The target is 2-amino-4-hydroxy-6-hydroxymethyldihydropteridine pyrophosphokinase from unclassified Elusimicrobiota.

Target sequence: MVTVYIGLGSNLGNRKNNINNALENLARLPDTILLKTSSLYNSSAIGPAQRDYINCVARITTSQPPQKLLDNLHEIERRMGRKKNRRWGPRLIDLDIIFYGRRIISGGNLAVPHREAARRRFVIEPMSEIAPGFVHPVIRKTMRTLRNNLRLTAKGQKVTIIPWKK

Starting minibinder sequence: DLFRLAERLGFSPDVARFLRRNSPALRRLARRVERGEPPTREDAAFLAKLSRRMSKAEKRNFARLLEELER

The two are predicted to dock like this:
């Protein structure tokens, strides 16, 4: 079984509920076990999206090959759906493979490590929370080091941890 | 009591007994997960065995079990 980090994001509907539903679907995937989730983070939208995202990262272990895992993530996104009457509108949940062990894959519809991950605070903050010592296989820096660097260089990316109230 | 905790979290008696029999491996895994460390080869073998024993419903609660063991 291989350690994989999955990025989750939602900016439509009940964002926390969408994240929780996606985590439940992820945990139920064949040959897959959910080991840990990060805190939830609020992040400012990038590009045309108007609403802030809620983001987190999940650590899983799986025996599924990268492409099969990606196909299953796309199926979860499809089943959770989009707003009615929107052919091209934002979906309720975004799921991305951030890291698939230490593998480097570039081609077709799959890039691992995720091409933007190391530059996105909404990825690196939760990654550093749950795997601070994990070394990026291309950049060769820990998640903690990448986080510290991004806090200095990407201040325009607003990301805040969401407090838990019980 | 690990068996009772597992049952409270929704694991079947069979899975709860397996977890209790393998408590050292489970606790070692829980510590590594809490510290953000990668699984060892031995952890991966344990997880593979565990994956075959848990139902989809039980797998939903495994992360919480690991978290509880590290309180």
């Amino acid at each position: 079984m291989v350690t994989v980090y999955i990025g989750l994001g939602s900016n439509l509907g009940n964002r926390k509920n969408n994240i929780n539903n996606a985590l439940e679907n992820l945990a139920r995937l064949p040959d897959t076990i959910l080991l840990k989730t990060s805190s939830l983070y609020n992040s400012s939208a990038i590009g045309p999206a108007q609403r802030d995202y809620i983001n987190c990262v999940a650590r899983i272990t799986t025996s599924q090959p990268p492409q099969k895992l990606l196909d299953n993530l796309h199926e979860i996104e499809r089943r959770m759906g989009r707003k009615k009457n929107r052919r091209w509108g934002p979906r309720l949940i975004d799921l991305d493979i951030i890291f698939y062990g230490r593998r480097i894959i570039s081609g077709g519809n799959l890039a691992v490590p995720h091409r933007e991950a190391a530059r996105r605070r909404f990825v690196i903050e939760p990654m550093s929370e749950i795997a601070p010592g994990f070394v990026h296989p291309v950049i060769r820096k820990t998640m903690r080091t990448l986080r510290n660097n991004l806090r200095l260089t990407a201040k325009g990316q607003k990301v805040t941890i969401i407090p838990w109230k019980k | 009591d690990l068996f009772r905790l597992a049952e409270r979290l929704g694991f079947s008696p069979d899975v709860a007994r397996f977890l209790r029999r393998n408590s050292p491996a489970l606790r070692r895994l829980a510590r590594r997960v809490e510290r953000g460390e990668p699984p060892t080869r031995e952890d991966a073998a344990f997880l593979a065995k565990l994956s075959r024993r848990m139902s989809k419903a039980e797998k939903r609660n495994f992360a919480r079990l690991l978290e509880e063991l590290e309180r």

All structures and binding effects described here are computed predictions, not measurements.

The first variant combines Arg32→Val and Val33→Tyr, and the predicted verdict is strongly destabilizing for binding. In binder helix 2, Val33 rests against the target's Leu35 and Lys36, while position 32 contributes little contact. Tyrosine keeps the Leu35 contact and reaches the target's Thr3 and Arg59. However, binder Glu34 loses its salt bridge to target Lys36, and binder Glu37 its backbone hydrogen bond to target Arg59. The large ring may displace its neighbors, so that new contacts come at the expense of old ones.

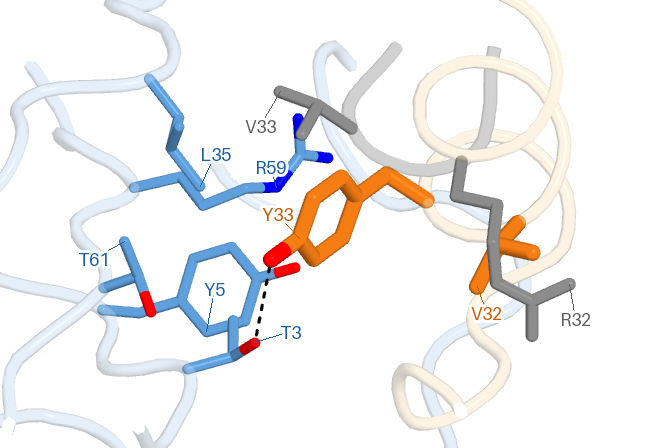
Val33→Tyr and Arg32→Val near target Thr3, Leu35 and Arg59, with the old binder laid onto the new pose, old side chains gray, new ones orange and target residues blue. In every panel, a dashed line is a polar contact in that particular model; the text follows the consensus of the predictions, so the two can differ.

Leu47→Met with Ala48→Ser, both in helix 3, appears in the model to impair binding. Methionine keeps leucine's contacts with the target's Ile33 and Thr61 and adds Leu35, while serine largely gives up alanine's contact with target Met1. Binder Met54 also leaves target Ile33. Flexible methionine may support this region less well than branched leucine, though the two substitutions cannot be separated.

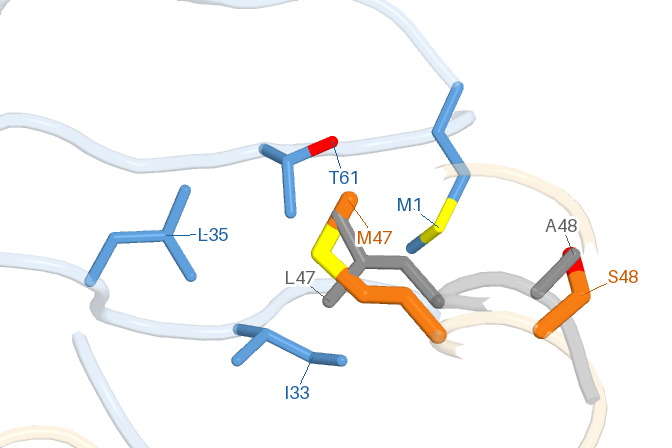
Leu47→Met and Ala48→Ser beside target Met1, Ile33, Leu35 and Thr61.

In the variant with Val33→Leu and Gly36→Gln, the predicted interaction is greatly weakened. No reliable binding arrangement emerges. Binder Gly36 lies in a loop that skims the target's Arg59, Ile130 and Ala131. Adding a side chain there while enlarging Val33 could crowd the interface or alter the turn.

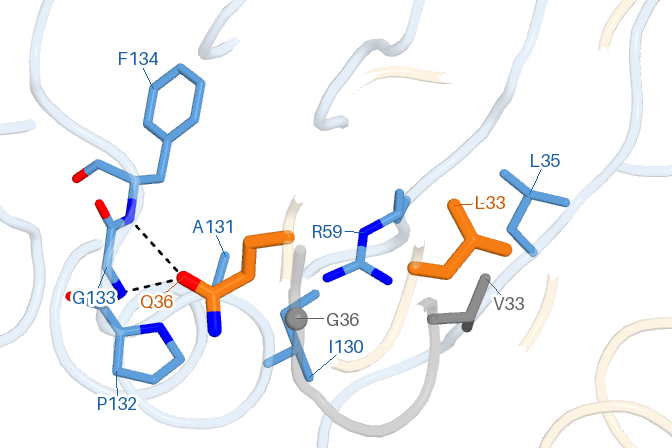
Gly36→Gln and Val33→Leu near target Leu35, Arg59, Ile130 and Ala131.

Lys59→Ala with Phe62→His, in helix 4, is predicted to be highly detrimental, and the binder's placement becomes uncertain. Binder Lys59 normally lies along the target's Ala27 and Arg28 and hydrogen-bonds to the backbone of its Leu29 and Thr32. Binder Phe62 covers the target's Ile33 and Leu35. Alanine cannot supply those hydrogen bonds, and polar histidine is probably a poorer partner for aliphatic side chains.

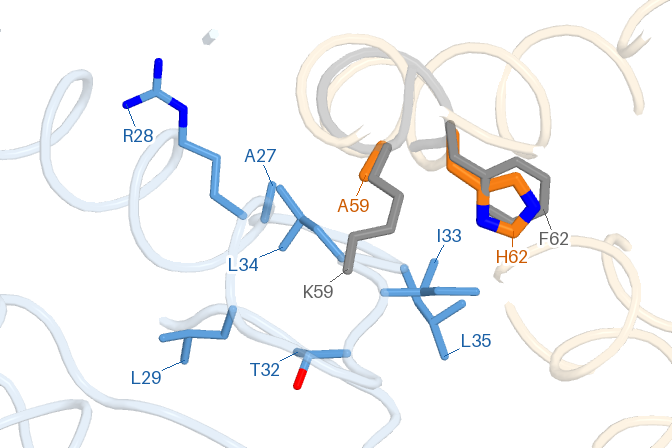
Lys59→Ala and Phe62→His beside target Ala27, Leu29, Thr32, Ile33 and Leu35.

Pro38→Asp, Ala44→Thr and Ala48→Gly yield a binder expected to grip the target more firmly than the starting design. In the binder loop, proline only grazes target Arg59, whereas aspartate forms a salt bridge with target Arg102. In helix 3, Thr44 takes up contact with target Met1 as Gly48 relinquishes it. The new charge pair is a plausible source of the gain, although it is not tested alone. All three substitutions are carried forward.

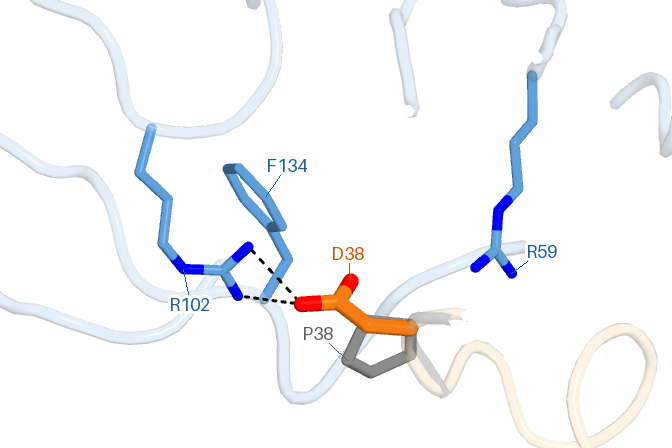
Pro38→Asp near target Arg59 and Arg102.

Together, Glu34→Asp, Lys56→Gln and Leu66→Asn are predicted to hurt binding severely. Aspartate preserves the salt bridge to target Lys36, so the trouble more likely lies in helix 4. There, Gln56 and Asn66 lose most of their predecessors' packing on the target's Arg28 and Leu35, respectively, and binder Lys59 loses its hydrogen bonds to the target backbone.

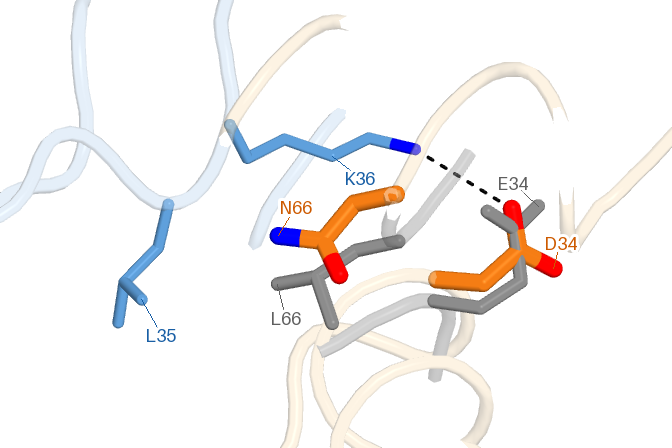
Glu34→Asp and Leu66→Asn beside target Leu35 and Lys36.

For Pro39→Tyr with Thr44→Met, the computed verdict is strongly destabilizing for binding. Binder Pro39 hardly meets the target, whereas tyrosine lies against its Leu35, Arg59 and Thr61 and hydrogen-bonds to Arg59. Methionine extends from target Met1 to Val2 and Thr61. These added contacts do not explain the loss, and they show that touching more of the target need not improve a design.

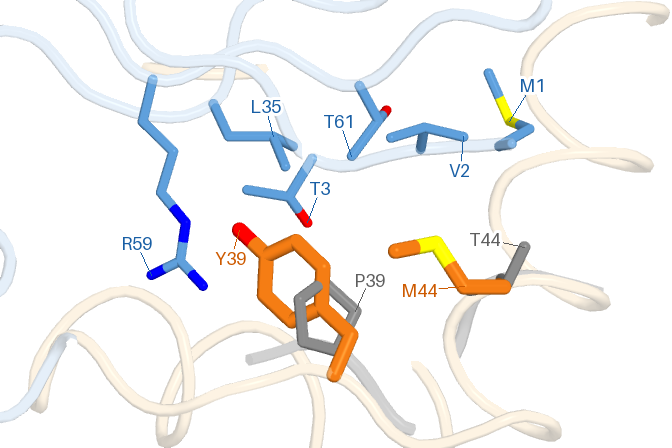
Pro39→Tyr and Thr44→Met near target Met1, Val2, Leu35, Arg59 and Thr61.

The combination of Glu37→Gln, Phe62→Arg and Leu66→Ala appears to impair predicted binding greatly, leaving no dependable model of the complex. Glu37 bonds to target Arg59 through the backbone, which glutamine could in principle also do. The likelier cost is at the target's hydrophobic Ile33 and Leu35, where a charged side chain replaces the binder's phenyl ring and a methyl group replaces its leucine.

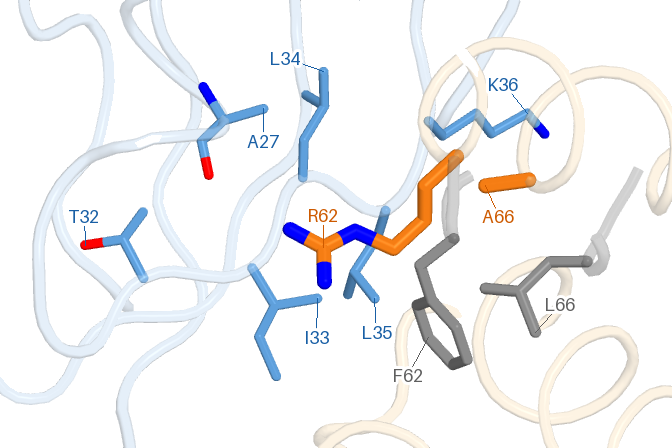
Phe62→Arg and Leu66→Ala near target Ile33 and Leu35.

With Lys56→Arg and Lys59→Ile, the modelled interaction is much weakened. Arginine keeps the positive charge but only brushes target Arg28, against which lysine had packed. Isoleucine finds target Ile33 but has no amino group for the backbone of target Leu29 and Thr32, and binder Met54 loses its own contact with Ile33. Hydrophobic contact at position 59 seems a poor exchange for polar anchoring.

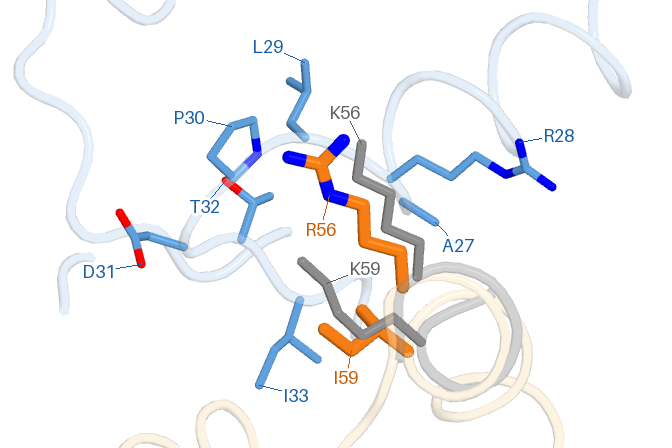
Lys59→Ile and Lys56→Arg beside target Arg28, Leu29, Thr32 and Ile33.

The variant carrying Glu37→Asp, Ser51→Lys and Leu66→His is judged highly detrimental to predicted binding. Asp37 retains the backbone hydrogen bond to target Arg59, but His66 has little hold on target Leu35. In helix 3, where the small Ser51 rested on target Ile33, lysine reaches the backbone of target Leu29 and Thr32. Binder Lys59 loses those same partners and the binder shifts, which suggests that the lysines compete for one site.

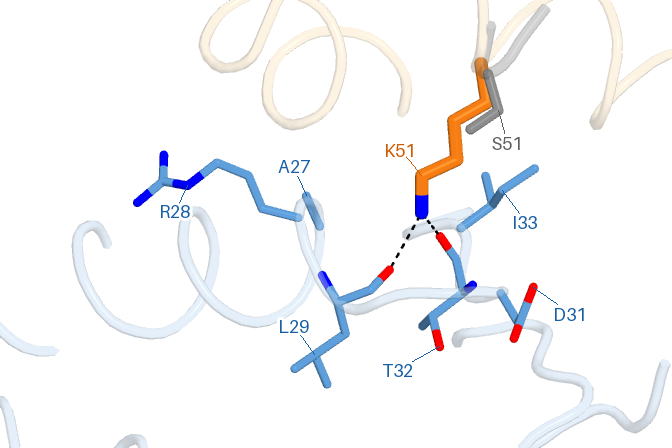
Ser51→Lys near target Leu29, Thr32 and Ile33, with the old binder laid onto the new pose.

Ala45→Gly and Arg60→Val yield a binder predicted to hold the target more firmly than the best design so far. Position 45 makes no lasting contact in either form. Binder Arg60, however, places a positive charge close to target Arg28. Valine removes that charge and packs against the target's Glu24 and Arg28, so relief of repulsion is a reasonable explanation. Binder Asp38 also gains a salt bridge to target Arg59. Both substitutions are kept.

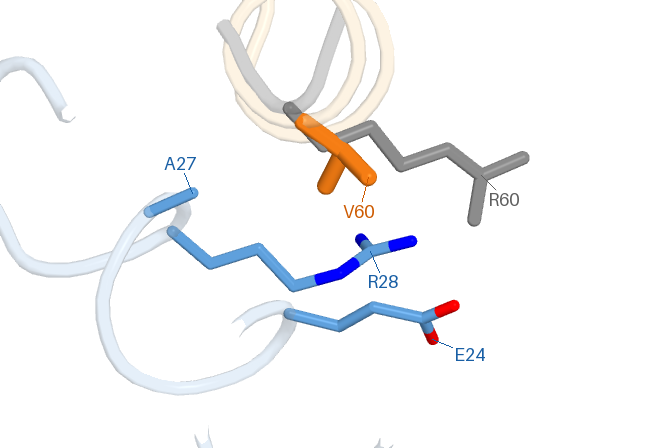
Arg60→Val beside target Glu24, Ala27 and Arg28.

The paired change Arg32→His and Pro39→Leu is predicted to help binding. Histidine, like the arginine it replaces, only grazes target Arg59, but it carries less positive charge. Leucine turns proline's glancing contact into packing on that residue, although binder Asp38 loses its salt bridge there. Since tyrosine at position 39 also packed on Arg59 in a much poorer variant, packing alone is not a sufficient explanation. This variant becomes the best design so far.

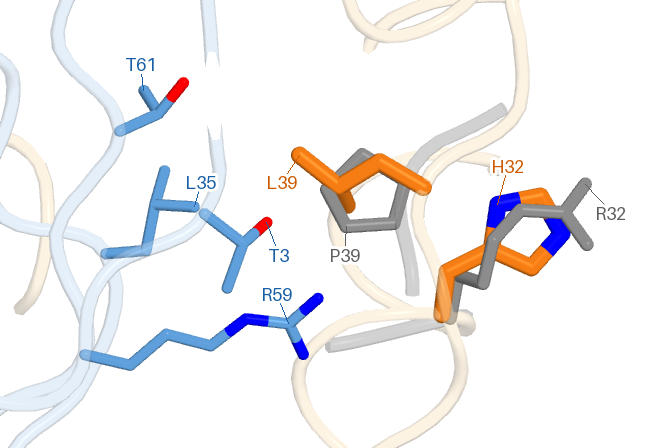
Pro39→Leu and Arg32→His near target Thr3, Leu35, Arg59 and Thr61.

For Glu34→Arg, Lys56→Asn and Phe62→Trp, the predicted verdict is strongly destabilizing. Reversing the charge at binder position 34 removes its salt bridge to target Lys36, which pairs with binder Glu70 instead. Asparagine scarcely reaches target Arg28. Tryptophan keeps target Ile33, but both it and binder Ala63 lose target Leu35, hinting that a larger ring fits this surface less well.

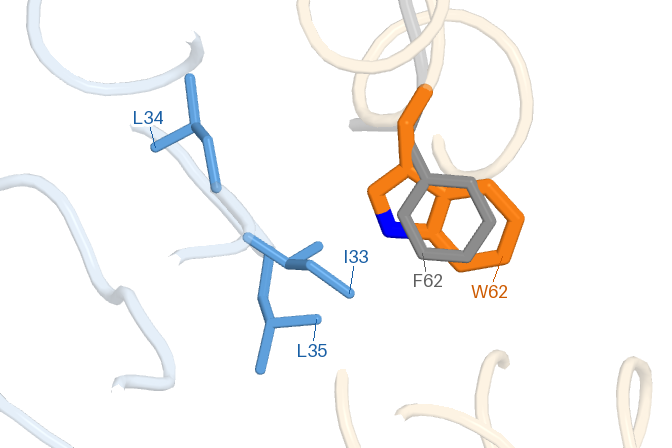
Phe62→Trp beside target Ile33, Leu34 and Leu35.

Arg64→Asp with Leu66→Glu appears in the prediction to impair binding. Binder position 64 has no persistent target contact before or after. Glu66 gives up most of leucine's packing on target Leu35, and binder Ala63 loses that contact too. As with asparagine and histidine at position 66, a polar group seems ill suited to covering the target's leucine.

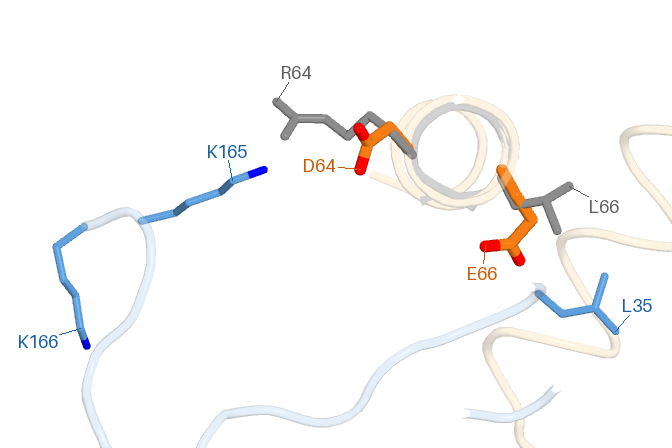
Leu66→Glu and Arg64→Asp with target Leu35, Lys165 and Lys166.

In the Leu47→Arg and Lys59→Trp variant, the computed interaction is greatly weakened, and no convincing placement is found. Binder Leu47 had packed on the target's Ile33, Leu35 and Thr61, a largely nonpolar setting for arginine's charge. Tryptophan is also unlikely to reproduce the way the slender Lys59 reaches the target backbone. Either substitution could account for the loss.

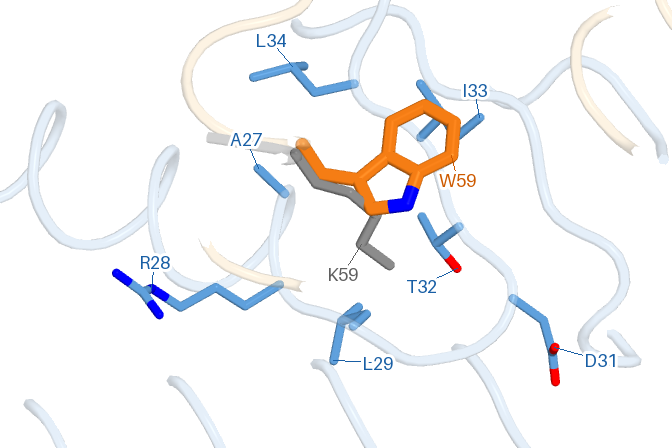
Lys59→Trp near target Ala27, Arg28, Leu29 and Thr32, with the variant laid onto the earlier design's pose.

Val33→Pro with Ala63→Ile is predicted to be detrimental. Isoleucine keeps alanine's contacts with the target's Leu34 and Leu35 and adds Lys36, but proline loses valine's hold on Leu35 and Lys36. Binder residues 34 and 35 now form backbone hydrogen bonds with target Gly133 and Phe134, while binder Glu34, Glu37 and Leu39 lose their former partners. Proline lacks a backbone NH and may distort this end of helix 2.

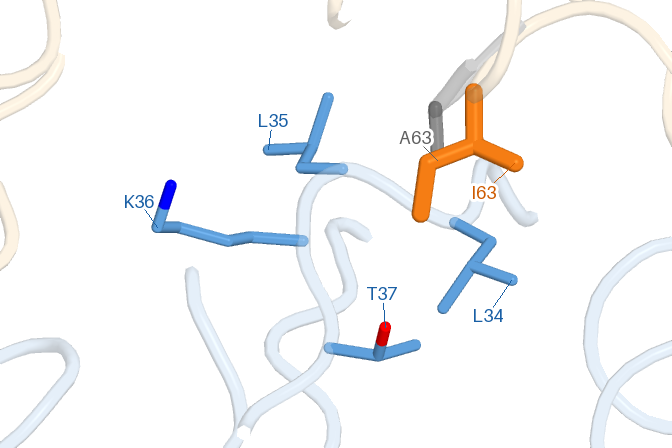
Ala63→Ile beside target Leu34, Leu35 and Lys36.

Glu34→Ser, Asp38→Gln and Lys59→Ile yield a binder expected to grip far less firmly than the best design so far. The neutral Ser34 and Gln38 cannot maintain the salt bridges to the target's Lys36 and Arg102. Ile59 again trades hydrogen bonds to the target backbone for packing on target Ile33, and binder Leu47, Met54 and Lys56 also lose contacts. The combined loss of polar anchors probably explains the decline.

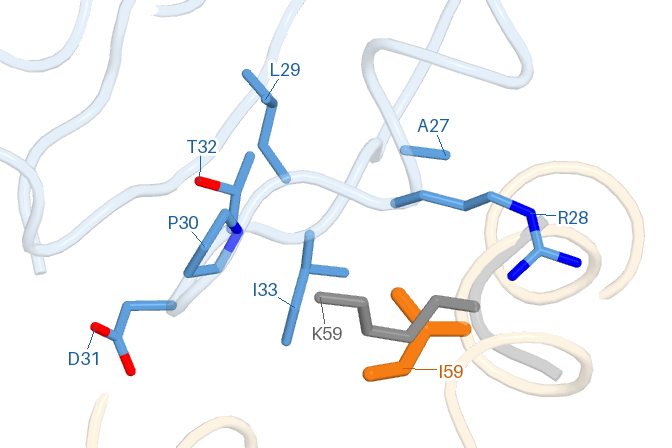
Lys59→Ile near target Ala27, Arg28, Leu29, Thr32 and Ile33.

The best design overall carries Arg32→His, Pro38→Asp, Pro39→Leu, Ala44→Thr, Ala45→Gly, Ala48→Gly and Arg60→Val. It is predicted to bind far better than the starting design, and its interface is modelled with confidence.

Final sequence: DLFRLAERLGFSPDVARFLRRNSPALRRLARHVERGEDLTREDTGFLGKLSRRMSKAEKVNFARLLEELER

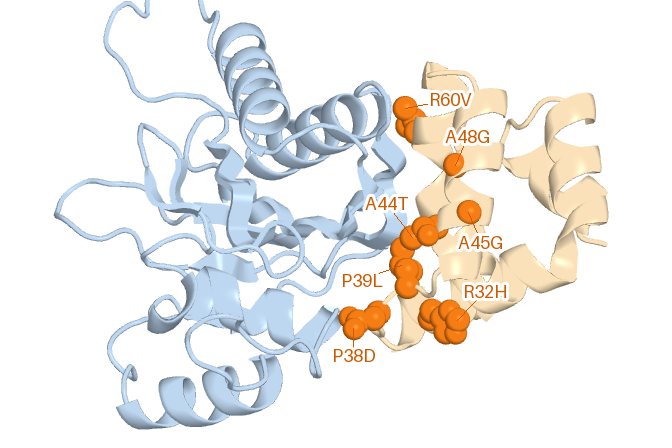
The whole final complex, with the target pale blue, the binder pale orange and side chains that differ from the start as orange spheres.

Because every variant combines substitutions, preferences at single positions remain inferences. The predictions favor close-fitting, mostly nonpolar cover for the target strand running from Ile33 to Leu35. The binder supplies this with Val33, Leu47, Met54, Phe62 and Leu66, supported by the small Ser51 and Ala63. Every variant that places a polar or charged residue at position 47, 62 or 66 fares worse, as does every one that enlarges Val33 or Phe62.

Around this patch, the predictions favor lysine at binder position 59 to hydrogen-bond with the backbone of target Leu29 and Thr32, and acidic residues at 34 and 38 to pair with target Lys36 and Arg102. They favor Lys56 and an uncharged Val60 against target Arg28, and Leu39 against target Arg59, with Glu37 keeping its backbone hydrogen bond there. They argue against arginine at binder position 60, a competing lysine at 51, proline at 33, and bulk that gains new contacts by dislodging established ones.